Engineer: The target is listed as "Secreted protein": MPASRVSAEAIAARLSAVGLITRVEERDRCTSVEAEVPESLSAESWREVLEVLAEADRFGLHATSLNGRTLWAVVRKAAPTTGDVGGPSYQR

The starting antibody Fv, numbered sequentially along each chain (H: heavy, L: light, target residues unprefixed), is: VH: EVQLVQSGAEVKKPGSSVKVSCKASGGIFSDYVISWVRQAPGQGLEWMGAIDLFNGDTNYAQKFQGRVTITADESTSTAYMELSSLRSEDTAVYYCARMRNEPFPRAYWGQGTLVTVSS VL: NFMLTQPHSVSESPGKTVTISCTRSSGKIDVAFVQWYQQRPGSAPTTVIYENSKRPSGVPDRFSGSIDSSSNSASLTISGLKTEDEADYYCQSFDLTTVAAVFGGGTKLTVL

This is the structural model for those sequences.
Amino acid sequence: MPASRVSAEAIAARLSAVGLITRVEERDRCTSVEAEVPESLSAESWREVLEVLAEADRFGLHATSLNGRTLWAVVRKAAPTTGDVGGPSYQR
Amino acid sequence: EVQLVQSGAEVKKPGSSVKVSCKASGGIFSDYVISWVRQAPGQGLEWMGAIDLFNGDTNYAQKFQGRVTITADESTSTAYMELSSLRSEDTAVYYCARMRNEPFPRAYWGQGTLVTVSS
Amino acid sequence: NFMLTQPHSVSESPGKTVTISCTRSSGKIDVAFVQWYQQRPGSAPTTVIYENSKRPSGVPDRFSGSIDSSSNSASLTISGLKTEDEADYYCQSFDLTTVAAVFGGGTKLTVL
């Protein structure tokens, strides 16, 4: 069977566990996770971050104007009824 | 499907500026990160910077910091890259690209814009 | 800051297999995703591998990507080489400190 979809809460929990400060925001068609990256993060922690991000529908990492770093991940909401919908759009 | 269409070739004098446009069609504009990458004749690909259309943040390669400005206009679905204080070594093909688009279609690159800097 | 080093050129006969390496000079290769781009003469690049080993729709499965942590490198492998595979190939990763994309120097693949 294909892997189960990951929840935004699970993504946030895994990112928090490696030291990122997370915020979860519900949106119309998706749930987003934003995370502040600490000044330093070990290679092992970055590998965990990659594993977490690979499960999200979309993700990015940005440098901020104050030399901070913020990452984001988006999980689209599954259609409540399955069948012939063909799966949700992963926009945003 | 998303297409990236760039403005036409330009010939510029040293010391001037160039502004290249990149119009996105066929998708939600704000869902993308648009990178700008250049390629001098016979050379490899060089990343210049990017704009995240989700939140408007920009990030520039240190080599271009202070000379490059990347912007976007959501109402026209167009991103722009402006390079100032042009020199002959800025002669290159300039590409816009969605380089981190996943897990669906492969990243899309614009057709490229040749900028020639000569006196 | 780091560099991604690729061989300048590789060549191989049709039907054979070629591997193009991409070695990261500092920091670890496996802390950021690696992409691979194909560029035919006179054309814009196209993506053949993203997120280390994934293929976009329309890319043949004879293209594969991998990461080798022990050599601190990524690899693009093209099996069953065809003459249309003759192109320049670039690896690309991210510098997580500066949040900047970093390209390898490119590899010219010749199919003889």
């Amino acid at each position: 069977m294909p892997a189960s979809r990951v929840s935004a809460e699970a993504i946030a929990a895994r990112l928090s566990a490696v030291g990122l400060i997370t915020r979860v925001e519900e949106r119309d068609r998706c749930t987003s996770v934003e995370a502040e990256v600490p000044e330093s993060l070990s290679a092992e922690s970055w590998r965990e971050v990659l594993e977490v991000l690979a499960e999200a529908d979309r993700f990015g990492l940005h440098a901020t104007s104050l030399n901070g770093r913020t990452l984001w991940a988006v999980v689209r909401k599954a259609a409540p009824t399955t069948g012939d919908v063909g799966g949700p759009s992963y926009q945003r | 499907e998303v297409q990236l269409v760039q403005s036409g070739a330009e010939v510029k004098k040293p010391g001037s500026s160039v502004k290249v446009s990149c119009k996105a069609s066929g998708g939600i504009f704000s869902d993308y990160v648009i990178s700008w990458v250049r390629q001098a004749p016979g050379q490899g690909l060089e990343w210049m910077g990017a704009i995240d259309l989700f939140n408007g943040d920009t990030n520039y390669a240190q080599k271009f910091q202070g000379r490059v400005t990347i912007t976007a206009d959501e109402s026209t679905s167009t991103a722009y890259m402006e390079l100032s204080s042009l020199r002959s070594e800025d002669t290159a093909v300039y590409y816009c690209a969605r380089m981190r688009n996943e897990p669906f279609p492969r990243a899309y690159w614009g057709q490229g814009t040749l900028v020639t800097v000569s006196s | 800051n780091f560099m991604l080093t690729q061989p300048h050129s590789v060549s191989e006969s049709p039907g054979k297999t070629v591997t193009i390496s991409c070695t990261r000079s500092s920091g670890k290769i496996d802390v950021a995703f690696v992409q691979w781009y194909q560029q035919r003469p006179g054309s814009a690049p196209t993506t053949v591998i993203y997120e280390n080993s994934k293929r976009p729709s329309g890319v043949p499965d004879r293209f594969s990507g991998s990461i080798d942590s022990s050599s601190n490198s990524a690899s693009l492998t093209i099996s069953g080489l065809k003459t249309e595979d003759e192109a320049d190939y670039y690896c690309q990763s991210f510098d997580l400190t500066t949040v900047a994309a970093v390209f390898g120097g490119g590899t010219k693949l010749t199919v003889l």

Analyst: All structures and outcomes here are computed predictions, untested by experiment.

Engineer: H:Tyr32, in CDR-H1, has no stable target contact. Quick sanity check on H:p.Tyr32Gln: gain, loss, or wash?

Analyst: A predicted loss, so the starting design remains the template, our best so far. The candidate cannot be placed reliably on the target. Contacts don't explain this, though the ring may support its own loop.

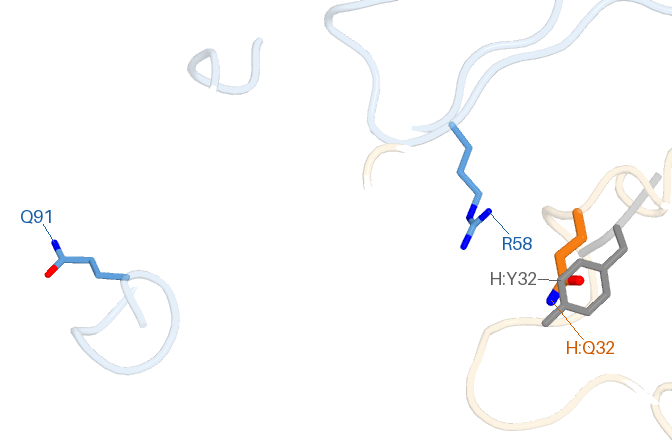
H:p.Tyr32Gln near Arg58 and Gln91, with the old side chain gray, the new one orange and target residues blue. Here and below, any dashes link polar atoms that lie close in one sampled model; the text follows the consensus of the predictions, so the two can differ.

Engineer: L:Asp30 in CDR-L1 forms a salt bridge with Arg47, and L:Glu51 in CDR-L2 rests against Phe59. Briefly, how does L:p.Asp30Gln/L:p.Glu51Phe affect binding?

Analyst: It leaves predicted binding about as is, and the template stays. In a different pose, L:Gln30 meets Ala43 and Trp46 while L:Phe51 meets Ala54, perhaps offsetting the lost salt bridge.

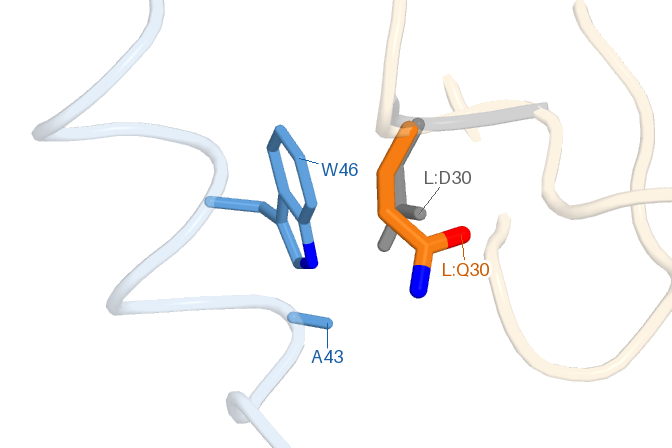
L:p.Asp30Gln beside target Ala43 and Trp46, with the old binder overlaid on the new pose.

Engineer: H:Arg100 in CDR-H3 only grazes Gly60. Is it true that H:p.Arg100Val would leave binding unaffected?

Analyst: No, predicted binding rises, and this becomes the template. The pose shifts, and the valine makes no lasting contact. Removing a long, charged side chain with no evident partner may let the loop settle better.

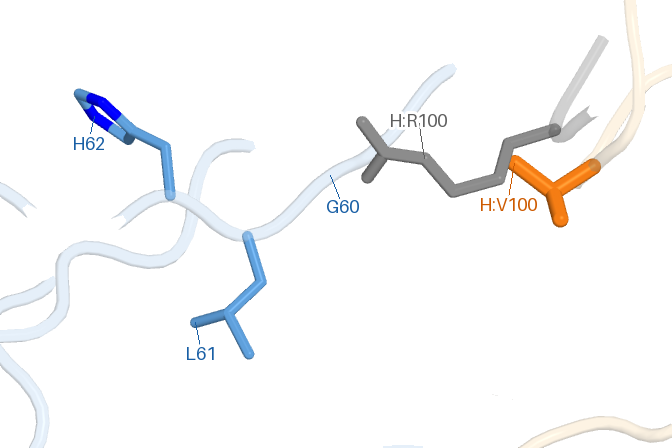
H:p.Arg100Val with target Gly60, Leu61 and His62.

Engineer: L:Phe33 in CDR-L1 lies against Leu50 and Phe59. What is the predicted consequence of L:p.Phe33Pro?

Analyst: Decline, and a large one. No reliable pose emerges. Proline probably leaves that hydrophobic patch uncovered, with nothing in this template to replace the aromatic ring.

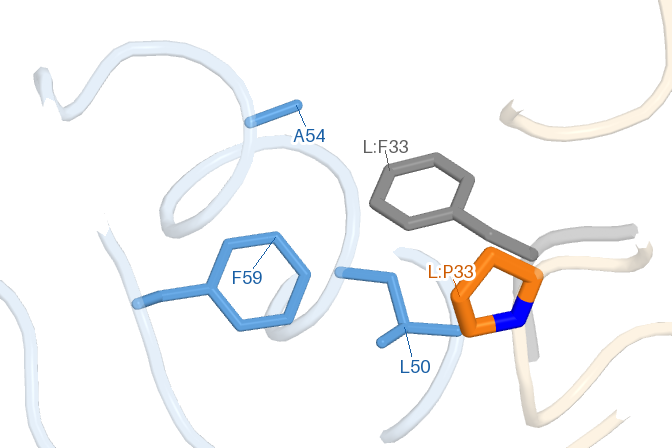
L:p.Phe33Pro with target Leu50, Ala54 and Phe59.

Engineer: H:Phe54 in CDR-H2 touches Arg27, Cys30 and Val74, while L:Val99 in CDR-L3 touches Leu61, His62, Ala63 and Arg69. Does H:p.Phe54Tyr/L:p.Val99Asp gain or lose affinity?

Analyst: It loses a great deal of predicted affinity and has no dependable pose. Burying a carboxylate against Leu61 and Ala63 is plausibly costly, but the tyrosine's effect cannot be separated out.

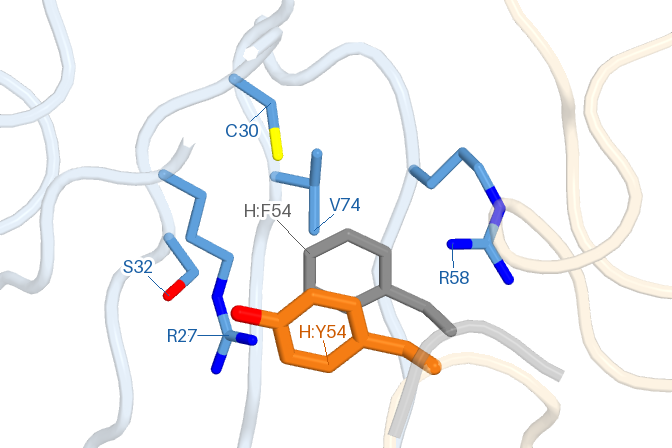
H:p.Phe54Tyr overlaid on the earlier pose, near target Arg27, Cys30 and Val74.

Engineer: L:p.Val99Ala trims that same valine, which spans Leu61 to Ala63 and Arg69. Which binds more tightly, candidate or template?

Analyst: The template, by a wide predicted margin. The candidate's placement is uncertain. Alanine is still nonpolar, which suggests that this site also needs enough bulk to fill it.

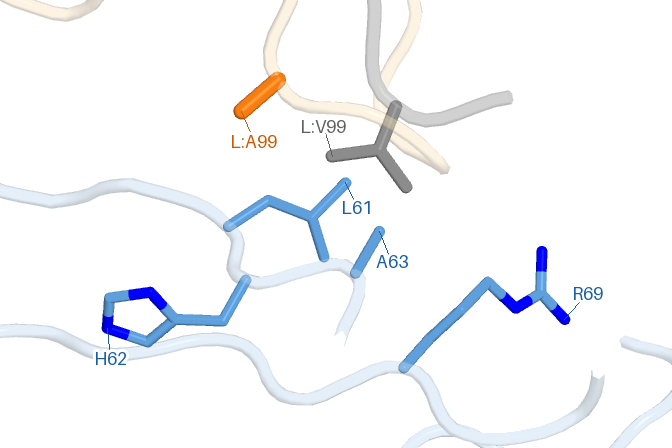
L:p.Val99Ala with target Leu61, His62, Ala63 and Arg69.

Engineer: L:Phe94 in CDR-L3 makes no consistent target contact. Is L:p.Phe94Ile a gain, a loss, or a wash?

Analyst: A predicted gain, and it is carried forward. Isoleucine makes no consistent contact either, but the pose shifts: H:Asp52 settles against His62, H:Asn59 meets Ala63, and H:Phe54 trades Arg27 for Arg92. The benefit looks indirect, so it may depend on the surrounding loops.

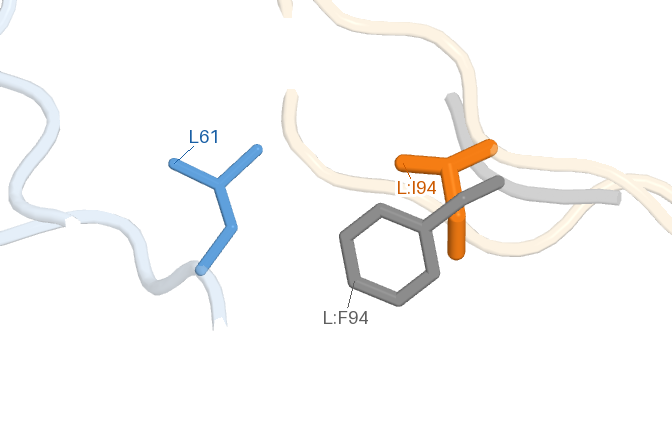
L:p.Phe94Ile with target Leu61.

Engineer: H:Pro103 in CDR-H3 leans on Arg58, while L:Ile94 has no regular target partner. What does H:p.Pro103Ile/L:p.Ile94Phe do to binding?

Analyst: It erodes predicted binding. H:Ile103 meets Asp57, a poor match for a hydrocarbon, and L:Phe94 finds no partner. H:Phe54 returns from Arg92 to Arg27, and H:Asn59 loses Ala63. Undoing the previous change may explain part of the drop.

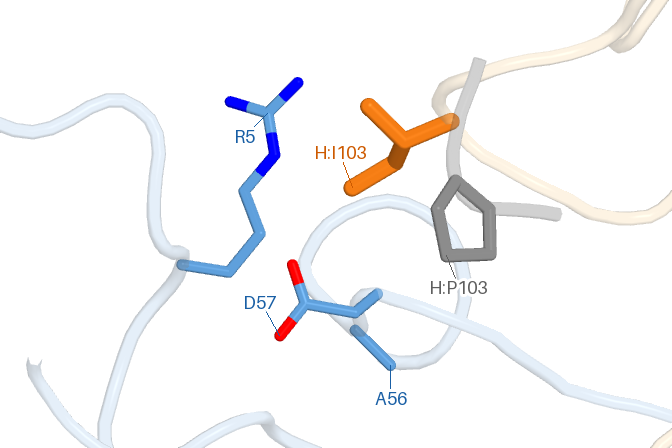
H:p.Pro103Ile near target Arg5, Ala56 and Asp57, with the old binder overlaid on the new pose.

Engineer: H:Asp57 in CDR-H2 brushes His62 through Ser65, and L:Phe33 covers Leu50 and Phe59. Would H:p.Asp57Asn/L:p.Phe33Pro leave binding unaffected?

Analyst: No, predicted binding drops sharply, with no trustworthy pose. The proline alone does similar damage, so this says little about the asparagine.

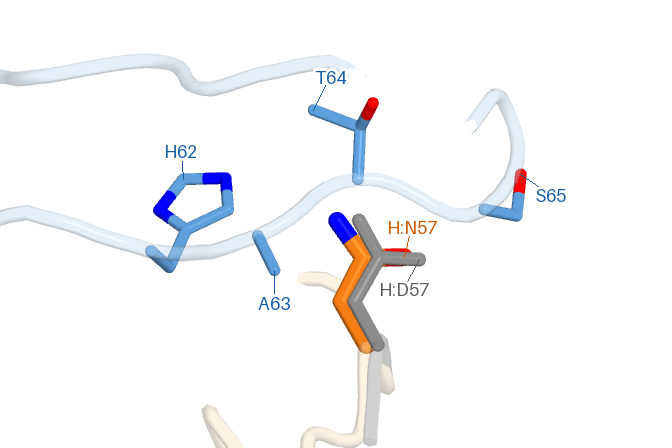
H:p.Asp57Asn overlaid on the earlier pose, beside target His62 through Ser65.

Engineer: In CDR-H2, H:Asn55 hydrogen-bonds to His62, and H:Asp57 skims His62 through Ser65. What verdict describes the prediction for H:p.Asn55Arg/H:p.Asp57Gly?

Analyst: Decline. In a shifted pose, H:Arg55 pairs with Glu34 and touches His62 and Trp72, H:Gly57 grazes His62, and H:Gly56 gains a backbone hydrogen bond to it. However, the arginine sits near positively charged Arg27, H:Asn101 loses its packing against Phe59, and L:Val99 loses His62. Those costs may outweigh the additions.

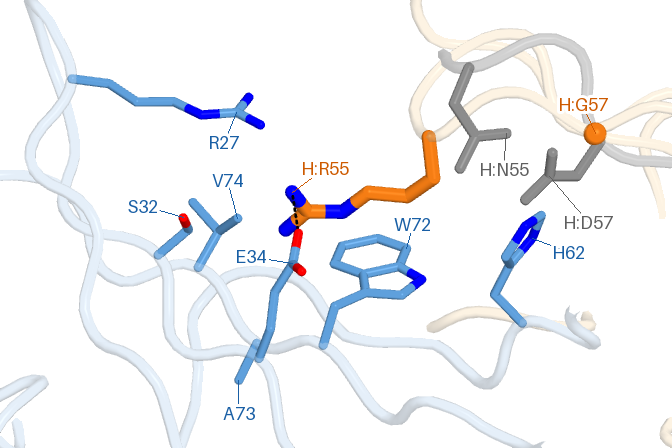
H:p.Asn55Arg/H:p.Asp57Gly near target Arg27, Glu34, His62 and Trp72, with the old binder overlaid on the new pose.

Engineer: H:Pro103 contacts Arg58, and L:Phe33 contacts Leu50 and Phe59. Does H:p.Pro103Ile/L:p.Phe33Pro gain or lose affinity against the template?

Analyst: It gains predicted affinity, and both changes are kept. The pose shifts, L:Pro33 has no stable contact, and H:Ile103 reaches Leu50 and Leu61. H:Ser30 gains a backbone hydrogen bond to Arg58, and H:Phe54 adds Arg58 and Trp72, while H:Asp52 loses His62 and H:Asn59 stops packing against Ala63. Both changes appear in earlier losing candidates, so they seem to cooperate: isoleucine probably takes over hydrophobic surface that the phenylalanine vacates.

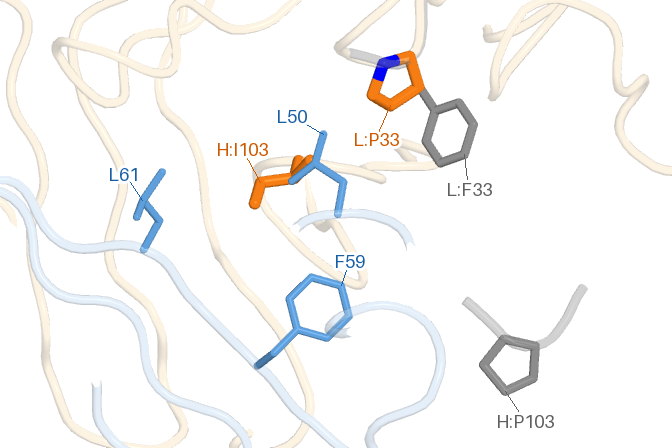
H:p.Pro103Ile/L:p.Phe33Pro near target Leu50, Phe59 and Leu61, with the old binder overlaid on the new pose.

Engineer: L:Val31 in CDR-L1 sits against the helical residues Ala43, Trp46 and Arg47. Which binds more tightly, L:p.Val31Thr or the template?

Analyst: The template is predicted to, by far. The pose shifts, and threonine retains only Trp46. The two side chains are similar in size, so the likely problem is a hydroxyl facing nonpolar surface.

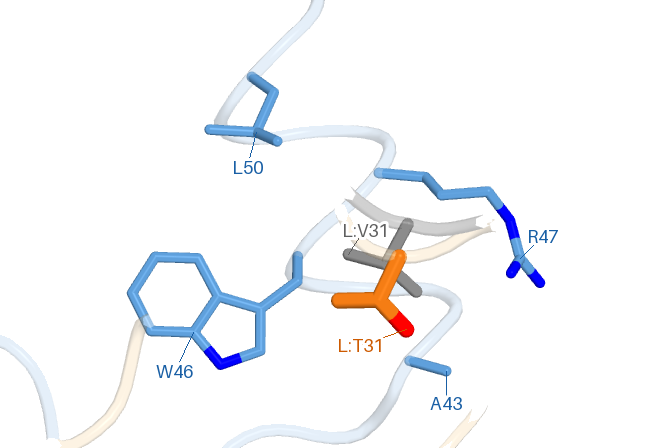
L:p.Val31Thr with target Ala43, Trp46, Arg47 and Leu50.

Engineer: H:Asn55 now rests on Trp72. Quick check on H:p.Asn55Asp: gain, loss, or wash?

Analyst: A large predicted loss. Aspartate holds no steady contact, and the pose shifts. H:Phe54 leaves Trp72, and the backbone hydrogen bonds from H:Ser30 to Arg58 and H:Thr58 to His62 disappear. A charge is probably harder to accommodate beside the indole ring than a neutral amide.

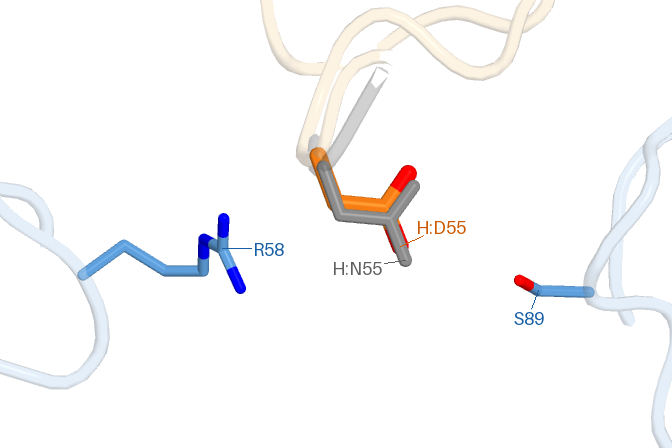
H:p.Asn55Asp near target Arg58 and Ser89, with the old binder overlaid on the new pose.

Engineer: L:Val99 currently nestles against Leu61, Ala63 and Arg69. How does L:p.Val99Phe alter binding?

Analyst: It weakens modelled binding. The ring touches Leu61 and Leu71. H:Asp57 gains a hydrogen bond to His62, but H:Thr58 and H:Asn59 lose theirs to His62 and Leu61, and H:Asn55 leaves Trp72. The extra bulk seems to dislodge CDR-H2.

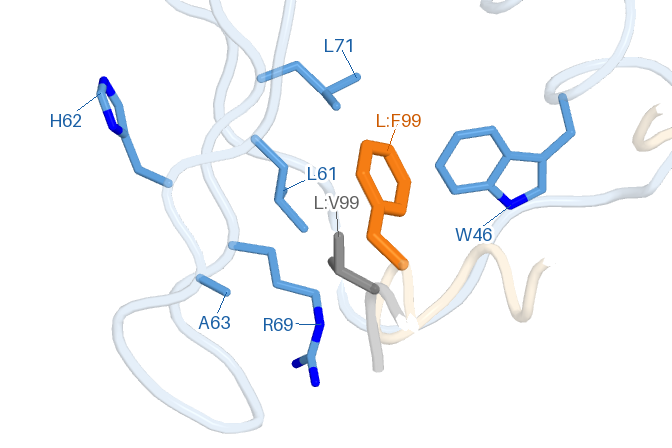
L:p.Val99Phe with target Leu61, Ala63, Arg69 and Leu71.

Engineer: H:Asp57 now lies against His62, and L:Ile94 still lacks a stable contact. Is it true that H:p.Asp57Asn/L:p.Ile94Phe leaves binding unaffected?

Analyst: No, binding is expected to rise, and this becomes the template. H:Asn57 keeps His62, L:Phe94 lightly touches Leu61, and H:Phe104 gains Leu50. A neutral amide may suit this strand, or phenylalanine may fit the rearranged loops better, but neither change can take sole credit.

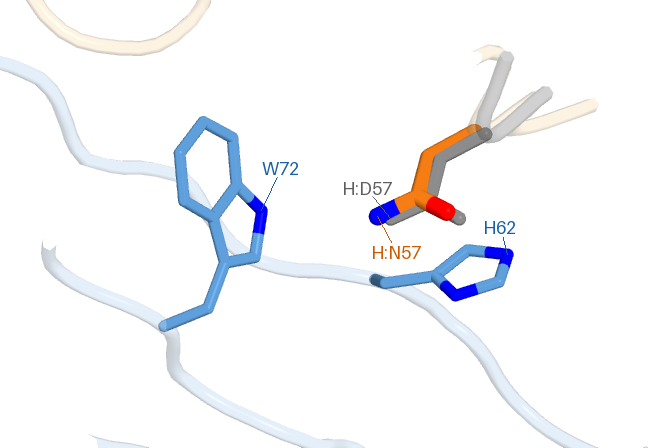
H:p.Asp57Asn with target His62 and Trp72.

Engineer: H:Phe54 contacts Arg58, Trp72 and Val74, and L:Asp30 pairs with Arg47. What is predicted for H:p.Phe54Arg/L:p.Asp30Gln?

Analyst: Decline, a steep one, without a credible pose. L:Gln30 is tolerated in an earlier pairing, so suspicion falls on replacing the ring with a positive charge near Arg58, although losing the salt bridge may contribute.

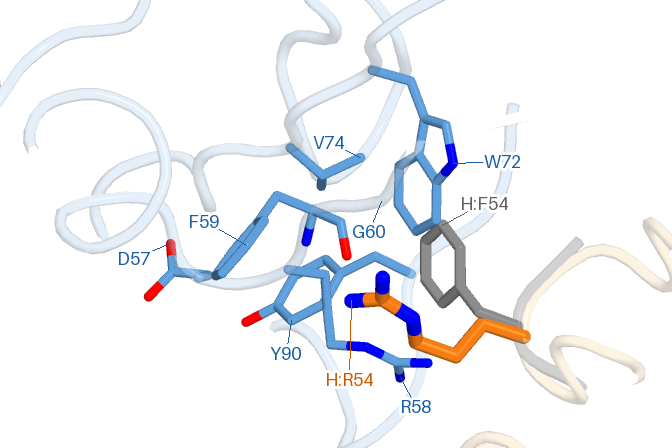
H:p.Phe54Arg overlaid on the earlier pose, near target Arg58, Trp72 and Val74.

Engineer: H:Asp31 in CDR-H1 makes only glancing contact with Arg58. Does H:p.Asp31Thr gain or lose affinity?

Analyst: Neither; predicted affinity is roughly conserved, and the template stays. H:Thr31 gains a backbone hydrogen bond to Arg58 as H:Ser30 loses one, apparently an even trade.

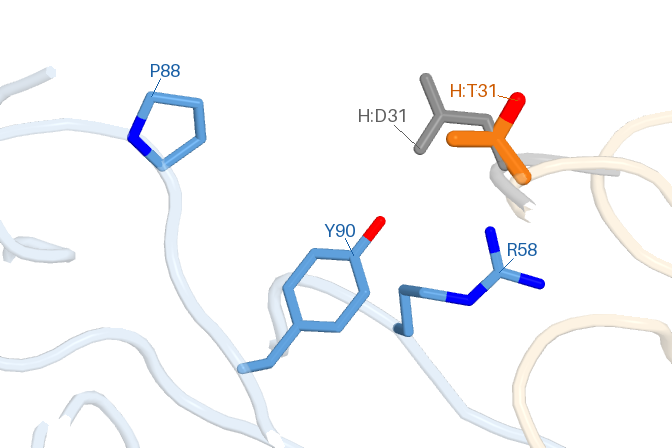
H:p.Asp31Thr with target Arg58, Pro88 and Tyr90.

Engineer: Which candidate ranks highest overall?

Analyst: The one carrying H:p.Asp57Asn/H:p.Arg100Val/H:p.Pro103Ile/L:p.Phe33Pro, with L:Phe94 as in the start. It is predicted to bind far better than the starting design, with a confidently modelled interface.

Its sequence is: VH: EVQLVQSGAEVKKPGSSVKVSCKASGGIFSDYVISWVRQAPGQGLEWMGAIDLFNGNTNYAQKFQGRVTITADESTSTAYMELSSLRSEDTAVYYCARMVNEIFPRAYWGQGTLVTVSS VL: NFMLTQPHSVSESPGKTVTISCTRSSGKIDVAPVQWYQQRPGSAPTTVIYENSKRPSGVPDRFSGSIDSSSNSASLTISGLKTEDEADYYCQSFDLTTVAAVFGGGTKLTVL

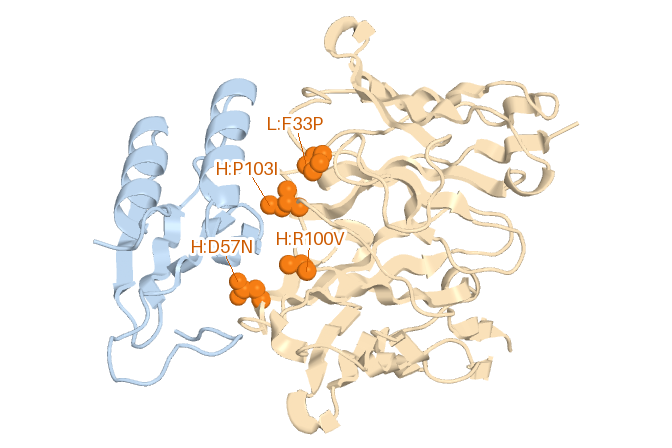
The final complex, with the target pale blue, the binder pale orange and side chains that differ from the start as orange spheres.

Engineer: What does this target want from a binder?

Analyst: On the helix, the predictions favor nonpolar cover: L:Val31 against Ala43 and Trp46, L:Leu96 against Trp46 and Leu50, and H:Ile103 and H:Phe104 against Leu50. L:Asp30 adds a salt bridge to Arg47.

On the strands, they favor an aromatic H:Phe54 against Arg58, Trp72 and Val74, an acidic H:Asp52 paired with Arg58, and a medium-sized hydrophobic L:Val99 against Leu61 and Ala63. Neutral polar residues complete this surface. H:Asn55 and H:Asn57 rest on Trp72 and His62, while H:Ser30, H:Thr58, H:Asn59 and H:Asn101 make hydrogen bonds along the stretch from Arg58 to Ala63.

They disfavor a hydroxyl at L:Val31, a charge at H:Asn55, shrinking, enlarging or charging L:Val99, and glutamine in place of H:Tyr32. They prefer H:Val100 to arginine, and support giving up L:Phe33 only when H:Ile103 is there to cover the hydrophobic patch.